Refining a minibinder against chorismate lyase

The binder covers a mixed surface on chorismate lyase from Microvirgula: one side of a short helix, the neighboring strands, and several loops bearing charged side chains. It is a helical minibinder of 75 residues, and its second and third helices face the enzyme.

Target sequence: MTSLPDWQSAVPADCAYPDWLSEQGSLTARLLATGHAFAVELQALEATVPRADEAACLGIASDSVVLMRQVRLTLDGVAVIAARSLSADDGWRAVLDRGGRSLGYSLFGDDNDILRGPLEYATLSAGQALHPGDGPSLFARRSSFVRHGGRLLVQEVFLPALTGFLP

Starting binder: SSEEREEKEELAEEILEEFLERAAEDDIDLTEEQTELVKRQFRAVVRSYGFETEERMREKLENAFENMLDYFSSE

A model of the two together, with the target as the first chain:
């Protein structure tokens, strides 16, 4: 039995990099601005049934099937963000099918028809959903994007190695 | 080896010129500053990944180029 993240509206007070966690714009842009080699490593692109918290955020039934994209964002070949994106919407499927290309263009580029919901935050313990396995507690965030009535959920887990790349 | 890395960095710059020409065909012209940022990204990618083949290196560099174009368009 896997416990679900406890999503909250405030940045956790013990986060040492609140500006990064609460970034309202493109996280990809922040990663590129470090000057390190940025890459997107596709881990999975598959149909799945969402977790209860994901289904609630997307406004869909808990037994719905979604397309799920799992990637790692890397700096100098080292994973610093794990991202899990989900949608039941056919329009968003084309966006998720982009392989190793960042979603940033699709979310923050010239397409003004996209509305972003508020960021929510969680502190993940080992064994909780989204946590990559063993190790320390990690910070995560999520937000939704709406385009032409279709909803995309993006969840990002900030991995331990990120702190080595921060100023 | 450092000699192999330098050869791959030179190849990466040749690949960059191909991508820049392709982008220019779509009326995407990078500034001198933007081009230097892409060159740094390409060099860093080559240094960070141990590519087994030129094909895999080109794939990674194409993804990097597209990510940089997206970044510049969002500024």
């Amino acid at each position: 039995m896997t416990s679900l993240p406890d999503w909250q509206s405030a940045v956790p007070a013990d986060c040492a990099y609140p500006d990064w966690l609460s970034e309202q714009g493109s996280l990809t842009a922040r990663l590129l601005a470090t000057g390190h080699a940025f890459a997107v490593e596709l881990q999975a692109l598959e149909a799945t049934v969402p977790r209860a918290d994901e289904a609630a955020c997307l406004g869909i039934a808990s037994d719905s099937v979604v397309l799920m994209r799992q990637v790692r964002l890397t700096l100098d070949g080292v994973a610093v963000i794990a991202a899990r994106s989900l949608s039941a919407d056919d329009g968003w499927r084309a966006v998720l099918d982009r392989g190793g290309r960042s979603l940033g263009y699709s979310l923050f580029g010239d397409d003004n028809d996209i509305l972003r919901g508020p960021l929510e935050y969680a502190t993940l313990s080992a064994g909780q959903a989204l946590h990559p396995g063993d190790g320390p507690s990690l910070f995560a965030r999520r937000s939704s994007f709406v385009r032409h009535g279709g909803r995309l959920l993006v969840q990002e887990v900030f991995l331990p190695a990120l702190t080595g790349f921060l100023p | 080896s450092s000699e192999e890395r330098e050869e791959k960095e030179e190849l990466a710059e040749e690949i960059l010129e191909e991508f820049l020409e392709r982008a220019a065909e779509d009326d995407i012209d990078l500034t001198e500053e933007q081009t230097e940022l892409v060159k740094r990204q390409f060099r860093a990618v080559v240094r960070s990944y141990g590519f087994e083949t030129e094909e895999r290196m080109r794939e990674k560099l194409e993804n990097a180029f597209e990510n940089m174009l997206d970044y510049f368009s969002s500024e």

Every structure here, and every gain, loss or tie, is a computed estimate rather than a measurement. Each variant is made from the running best and compared with it.

Variant 1. Changing binder Ala44 to Tyr is predicted to diminish binding greatly. The alanine, in helix 2, rests against target Ala37, whereas the tyrosine variant cannot be placed reliably on the target. The gap probably has no room for a ring.

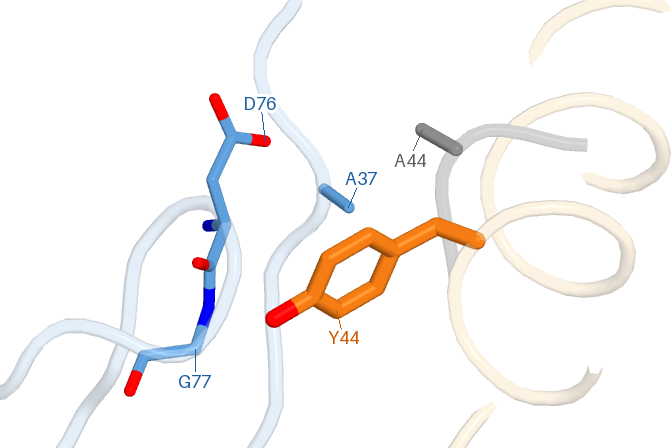
Ala44 to Tyr near target Ala37, Asp76 and Gly77, with the old side chain gray, the new one orange and target residues blue. Only one of the repeated predictions is pictured each time, with dashes for its possible hydrogen bonds; the text counts only contacts that most of the models share.

Variant 2. With Lys60 to His and Tyr71 to Arg, both in helix 3, the binder underperforms badly in silico. Lys60 only grazes target Ala39 and Glu41, while Tyr71 lies against target Ala29 and Leu32. No dependable complex emerges. A charge on that nonpolar patch is a plausible cause, but the two changes cannot be separated.

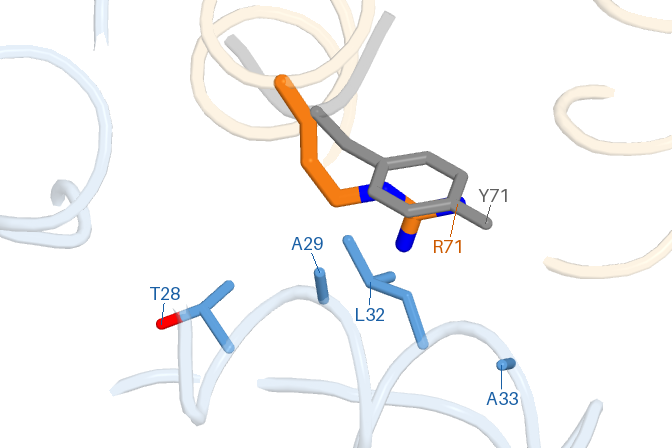
Tyr71 to Arg, overlaid on the earlier pose, near target Ala29 and Leu32.

Variant 3. Met68 to Arg brings a large predicted loss of binding. The methionine, in helix 3, touches target Leu32, and with arginine the binder's position becomes uncertain. A leucine offers a charged group no partner, which may explain the loss.

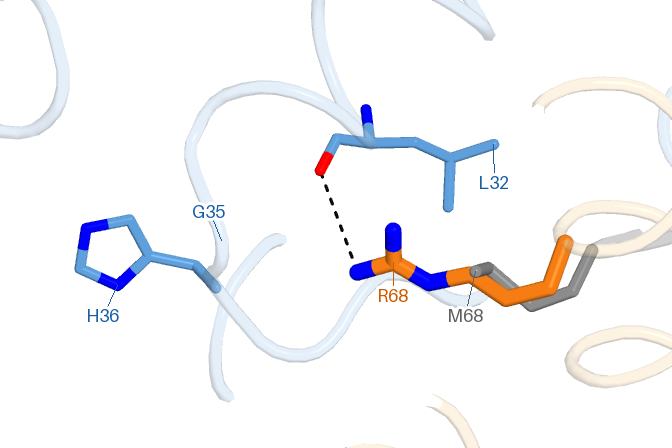
Met68 to Arg near target Leu32, Gly35 and His36.

Variant 4. Gln41 to Arg, in helix 2, also underperforms by a wide margin in silico. The glutamine hydrogen-bonds to the backbone of target His36 and Phe38; the arginine variant finds no convincing fit. An amide can both donate and accept hydrogen bonds, a pairing that the longer, donor-only arginine probably cannot reproduce.

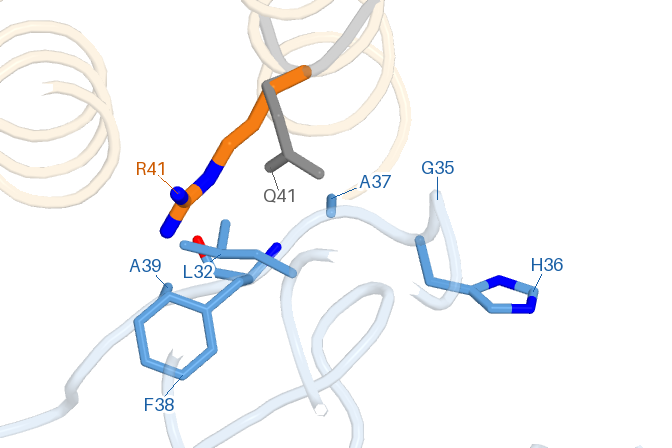
Gln41 to Arg, overlaid on the earlier pose, near target His36, Ala37 and Phe38.

Variant 5. Ser48 to Asp is predicted to diminish binding. The serine, in helix 2, sits against target Asp76, and the variant has no trustworthy placement. Repulsion between two carboxylates is the likely reason.

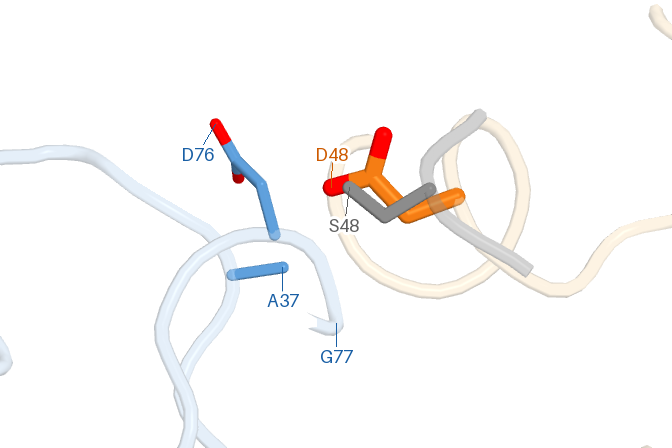
Ser48 to Asp near target Asp76 and Gly77.

Variant 6. Tyr71 to Phe outperforms the starting design in silico and becomes the running best. Without its hydroxyl, the ring keeps target Ala29 and Leu32 and adds Thr28, suggesting a snug nonpolar fit. Elsewhere, binder Ser73 gains contact with target Tyr105, while binder Tyr49 loses its hydrogen bond to target Thr74 and binder Asn63 leaves target Gly100.

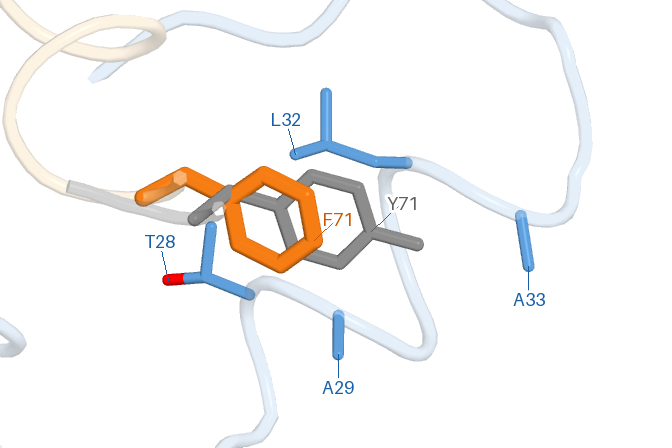
Tyr71 to Phe near target Thr28, Ala29 and Leu32.

Variant 7. Ser48 to Asp, now on the Phe71 design, sharply diminishes predicted binding. Here the serine hydrogen-bonds to target Asp76, so the change presumably trades a favorable bond for like-charge repulsion. Again the complex cannot be modelled with confidence.

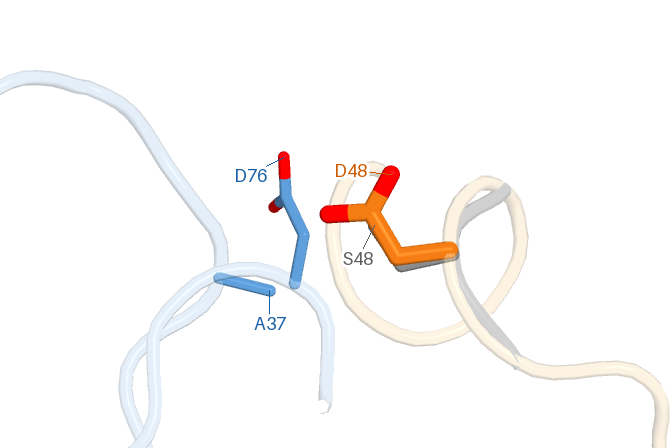
Ser48 to Asp, overlaid on the earlier pose, near target Ala37 and Asp76.

Variant 8. Changing Ser73 to Lys, in helix 3, yields a binder that underperforms in silico. Both side chains touch target Tyr105, and binder Tyr49 even regains its bond to target Thr74. The contacts do not explain the decline.

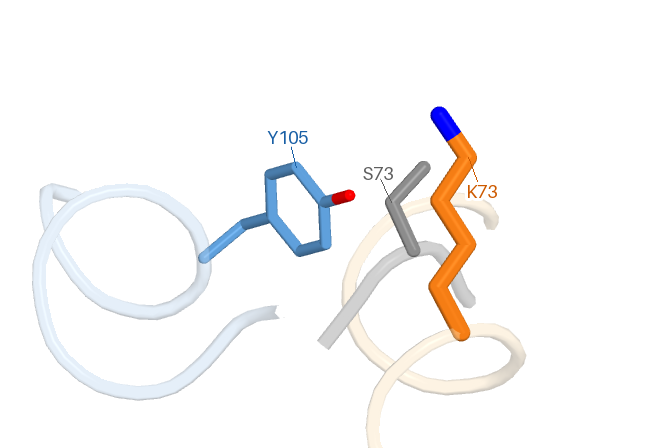
Ser73 to Lys beside target Tyr105.

Variant 9. Together, Ser48 to His and Lys60 to His are predicted to diminish binding. His48 stays against target Asp76 and hydrogen-bonds to the backbone of Asp76 and Gly77. Lys60, however, forms a salt bridge with target Glu41 in the running best, and His60 makes no lasting contact. Losing that bridge may be the cost, though neither change is isolated.

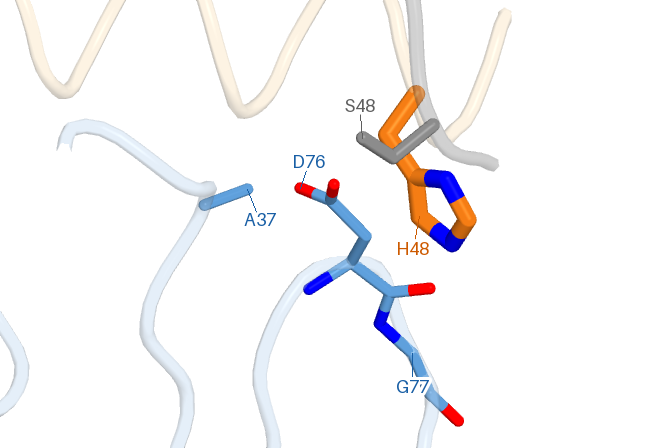
Ser48 to His near target Ala37, Asp76 and Gly77.

Variant 10. Ala44 to Ile falls far behind the running best in silico. The alanine's contact with target Ala37 gives way to an unresolved binding arrangement. A branched aliphatic group fares like the earlier ring, pointing to size as the problem.

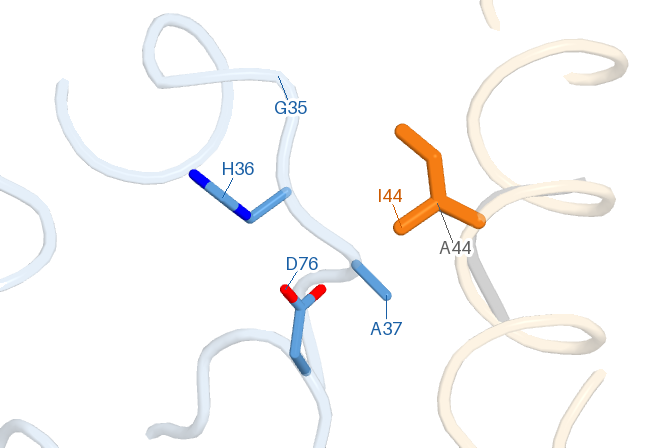
Ala44 to Ile, overlaid on the earlier pose, near target His36 and Ala37.

Variant 11. Val45 to Trp, in helix 2, leaves predicted binding about unchanged and is not kept. Valine only brushes target Ala37, whereas tryptophan covers Ala37 and Ala39. Binder Ala44 also reaches target His36, and binder Ser74 reaches target Phe108. These gains may be offset by losing the bond from binder Ser48 to target Asp76 and the contact of binder Asn67 with target Phe38.

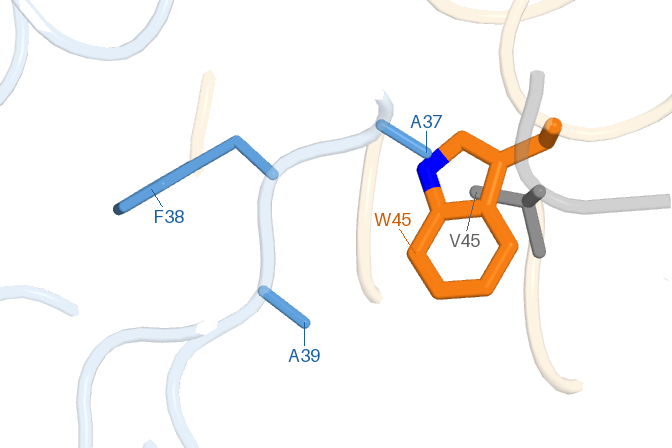
Val45 to Trp near target Ala37, Phe38 and Ala39.

Variant 12. Asp70 to Asn with Ser73 to Tyr, both in helix 3, is predicted to diminish binding substantially. Asp70 forms salt bridges with target Arg98 and Arg101; the neutral asparagine keeps only its contact with target Tyr105. Tyr73 loses the serine's hold on that same ring. The missing charge is a likely contributor, but either change could be responsible.

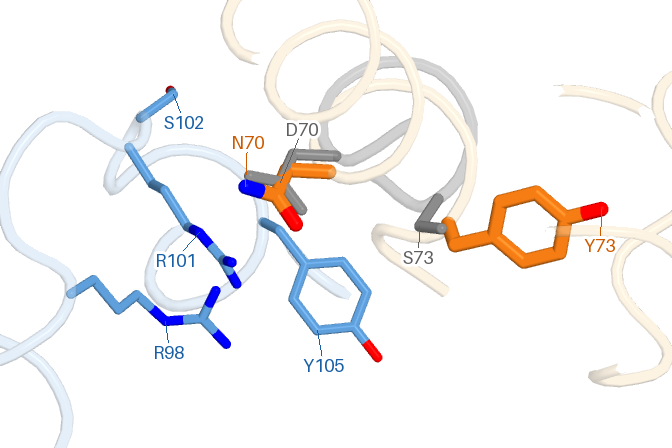
Asp70 to Asn and Ser73 to Tyr near target Arg98, Arg101 and Tyr105.

Variant 13. Ala44 to Gly with Phe71 to Tyr outperforms the running best in silico, and both changes are carried forward. Gly44 only skims target Ala37, and Tyr71 keeps Ala29 and Leu32 but gives up Thr28. Binder Tyr49 gains target Ala39 and its bond to Thr74, while binder Gln41 loses contact with target Leu32 and binder Ser48 its bond to target Asp76. This design differs from the start only by Gly44, so glycine earns credit on that background, perhaps by letting helix 2 settle closer.

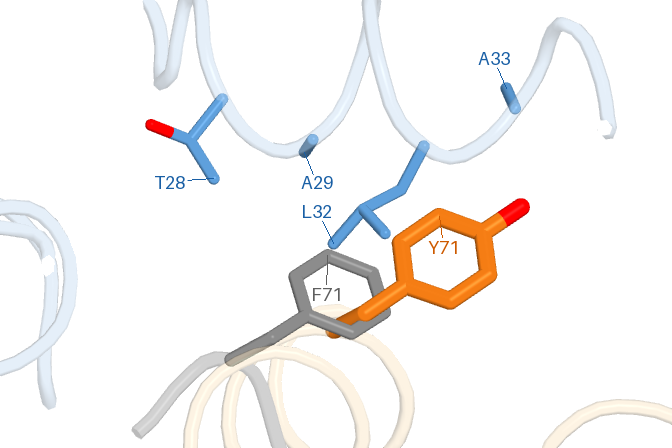
Phe71 to Tyr near target Thr28, Ala29 and Leu32.

Variant 14. Ser48 to His, on its own, is predicted to boost binding and gives the new running best. Like serine, histidine rests against target Asp76, and neighboring binder Tyr49 now also lies against target Thr74 and Asp76. A polar ring without negative charge seems to suit this acidic loop. Variant 9 also carried His48, but it lacked Lys60 and differed at positions 44 and 71, so context may matter.

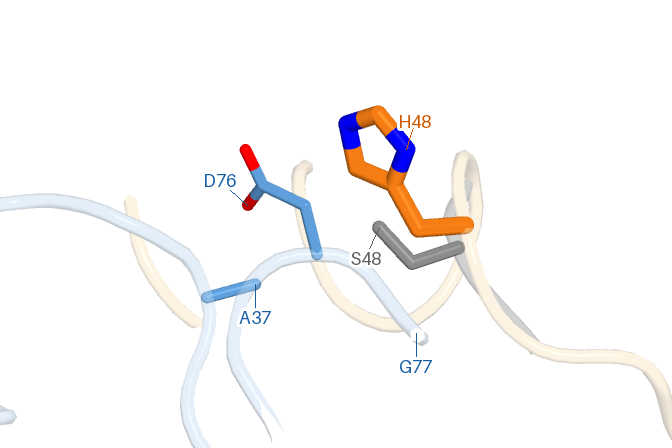
Ser48 to His beside target Asp76 and Gly77.

Variant 15. Ser74 to Met, at the end of helix 3, underperforms in silico. The serine has no persistent partner, whereas methionine reaches target Ser26, Tyr105 and Phe108. The contacts leave the loss unexplained: touching more surface does not guarantee improvement.

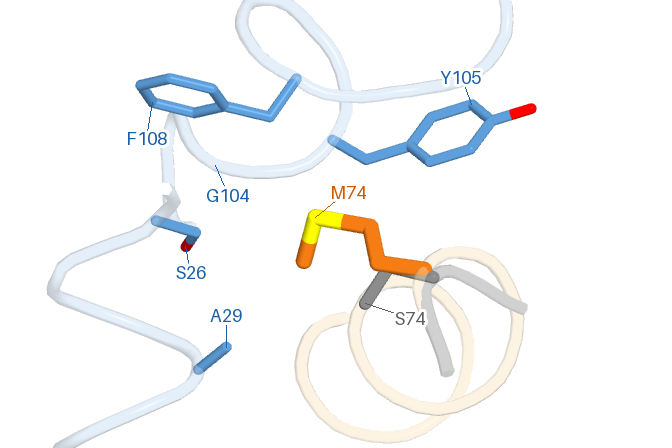
Ser74 to Met near target Ser26, Tyr105 and Phe108.

Variant 16. Predicted binding drops steeply when Asn67, in helix 3, changes to Leu. Asparagine lies against target Phe38 and hydrogen-bonds to the backbone of Ser102. Leucine touches both but cannot make the bond, probably leaving a covered backbone group unsatisfied.

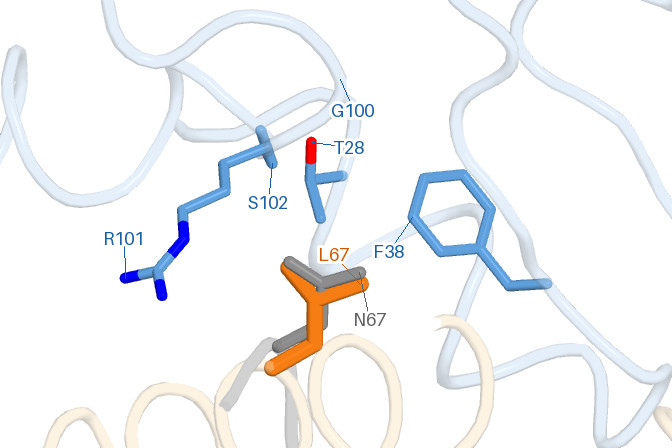
Asn67 to Leu near target Phe38 and Ser102.

Variant 17. Asn63 to Asp, in helix 3, performs about level with the running best in silico and is not adopted. Both side chains touch target Gly100, and the new charge makes no salt bridge with nearby target Arg101.

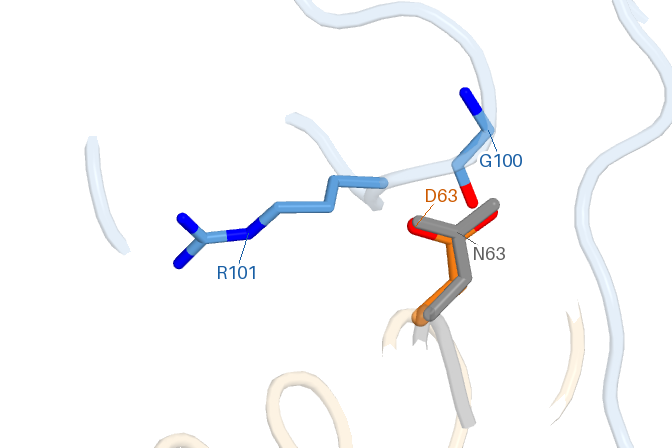
Asn63 to Asp near target Gly100 and Arg101.

The best design overall is variant 14, which carries Ala44 to Gly and Ser48 to His. It far outperforms the start in silico, with a confidently modelled interface.

Final binder: SSEEREEKEELAEEILEEFLERAAEDDIDLTEEQTELVKRQFRGVVRHYGFETEERMREKLENAFENMLDYFSSE

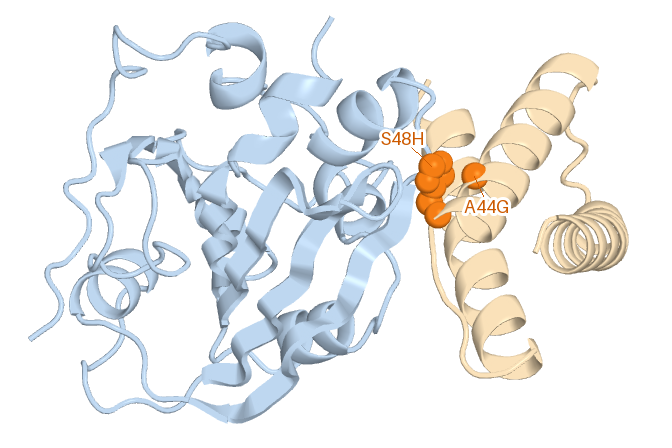
The final complex, with the target pale blue, the binder pale orange and the positions changed from the start as orange spheres.

The predictions favor a binder with well-matched polar anchors. Binder Gln41 and Asn67 supply amides that bond to the target backbone, at His36 and Phe38 and at Ser102 respectively. Binder Asp70 and Glu66 pair with target Arg101, although Glu66 is never varied and Asp70 only alongside another change. Binder Tyr49, also unvaried, spreads over target Ala39, Thr74, Asp76 and Gly77.

The nonpolar patch at target Ala29 and Leu32 appears to want methionine at binder position 68 and an aromatic ring at 71. Binder position 44 does best with glycine, and 48 with histidine when Gly44 and Lys60 are present. The predictions argue against bulk at 44, an acid at 48, arginine at 41 or on the nonpolar patch, and leucine at 67. Larger side chains at 45, 73 and 74 bring no computed benefit.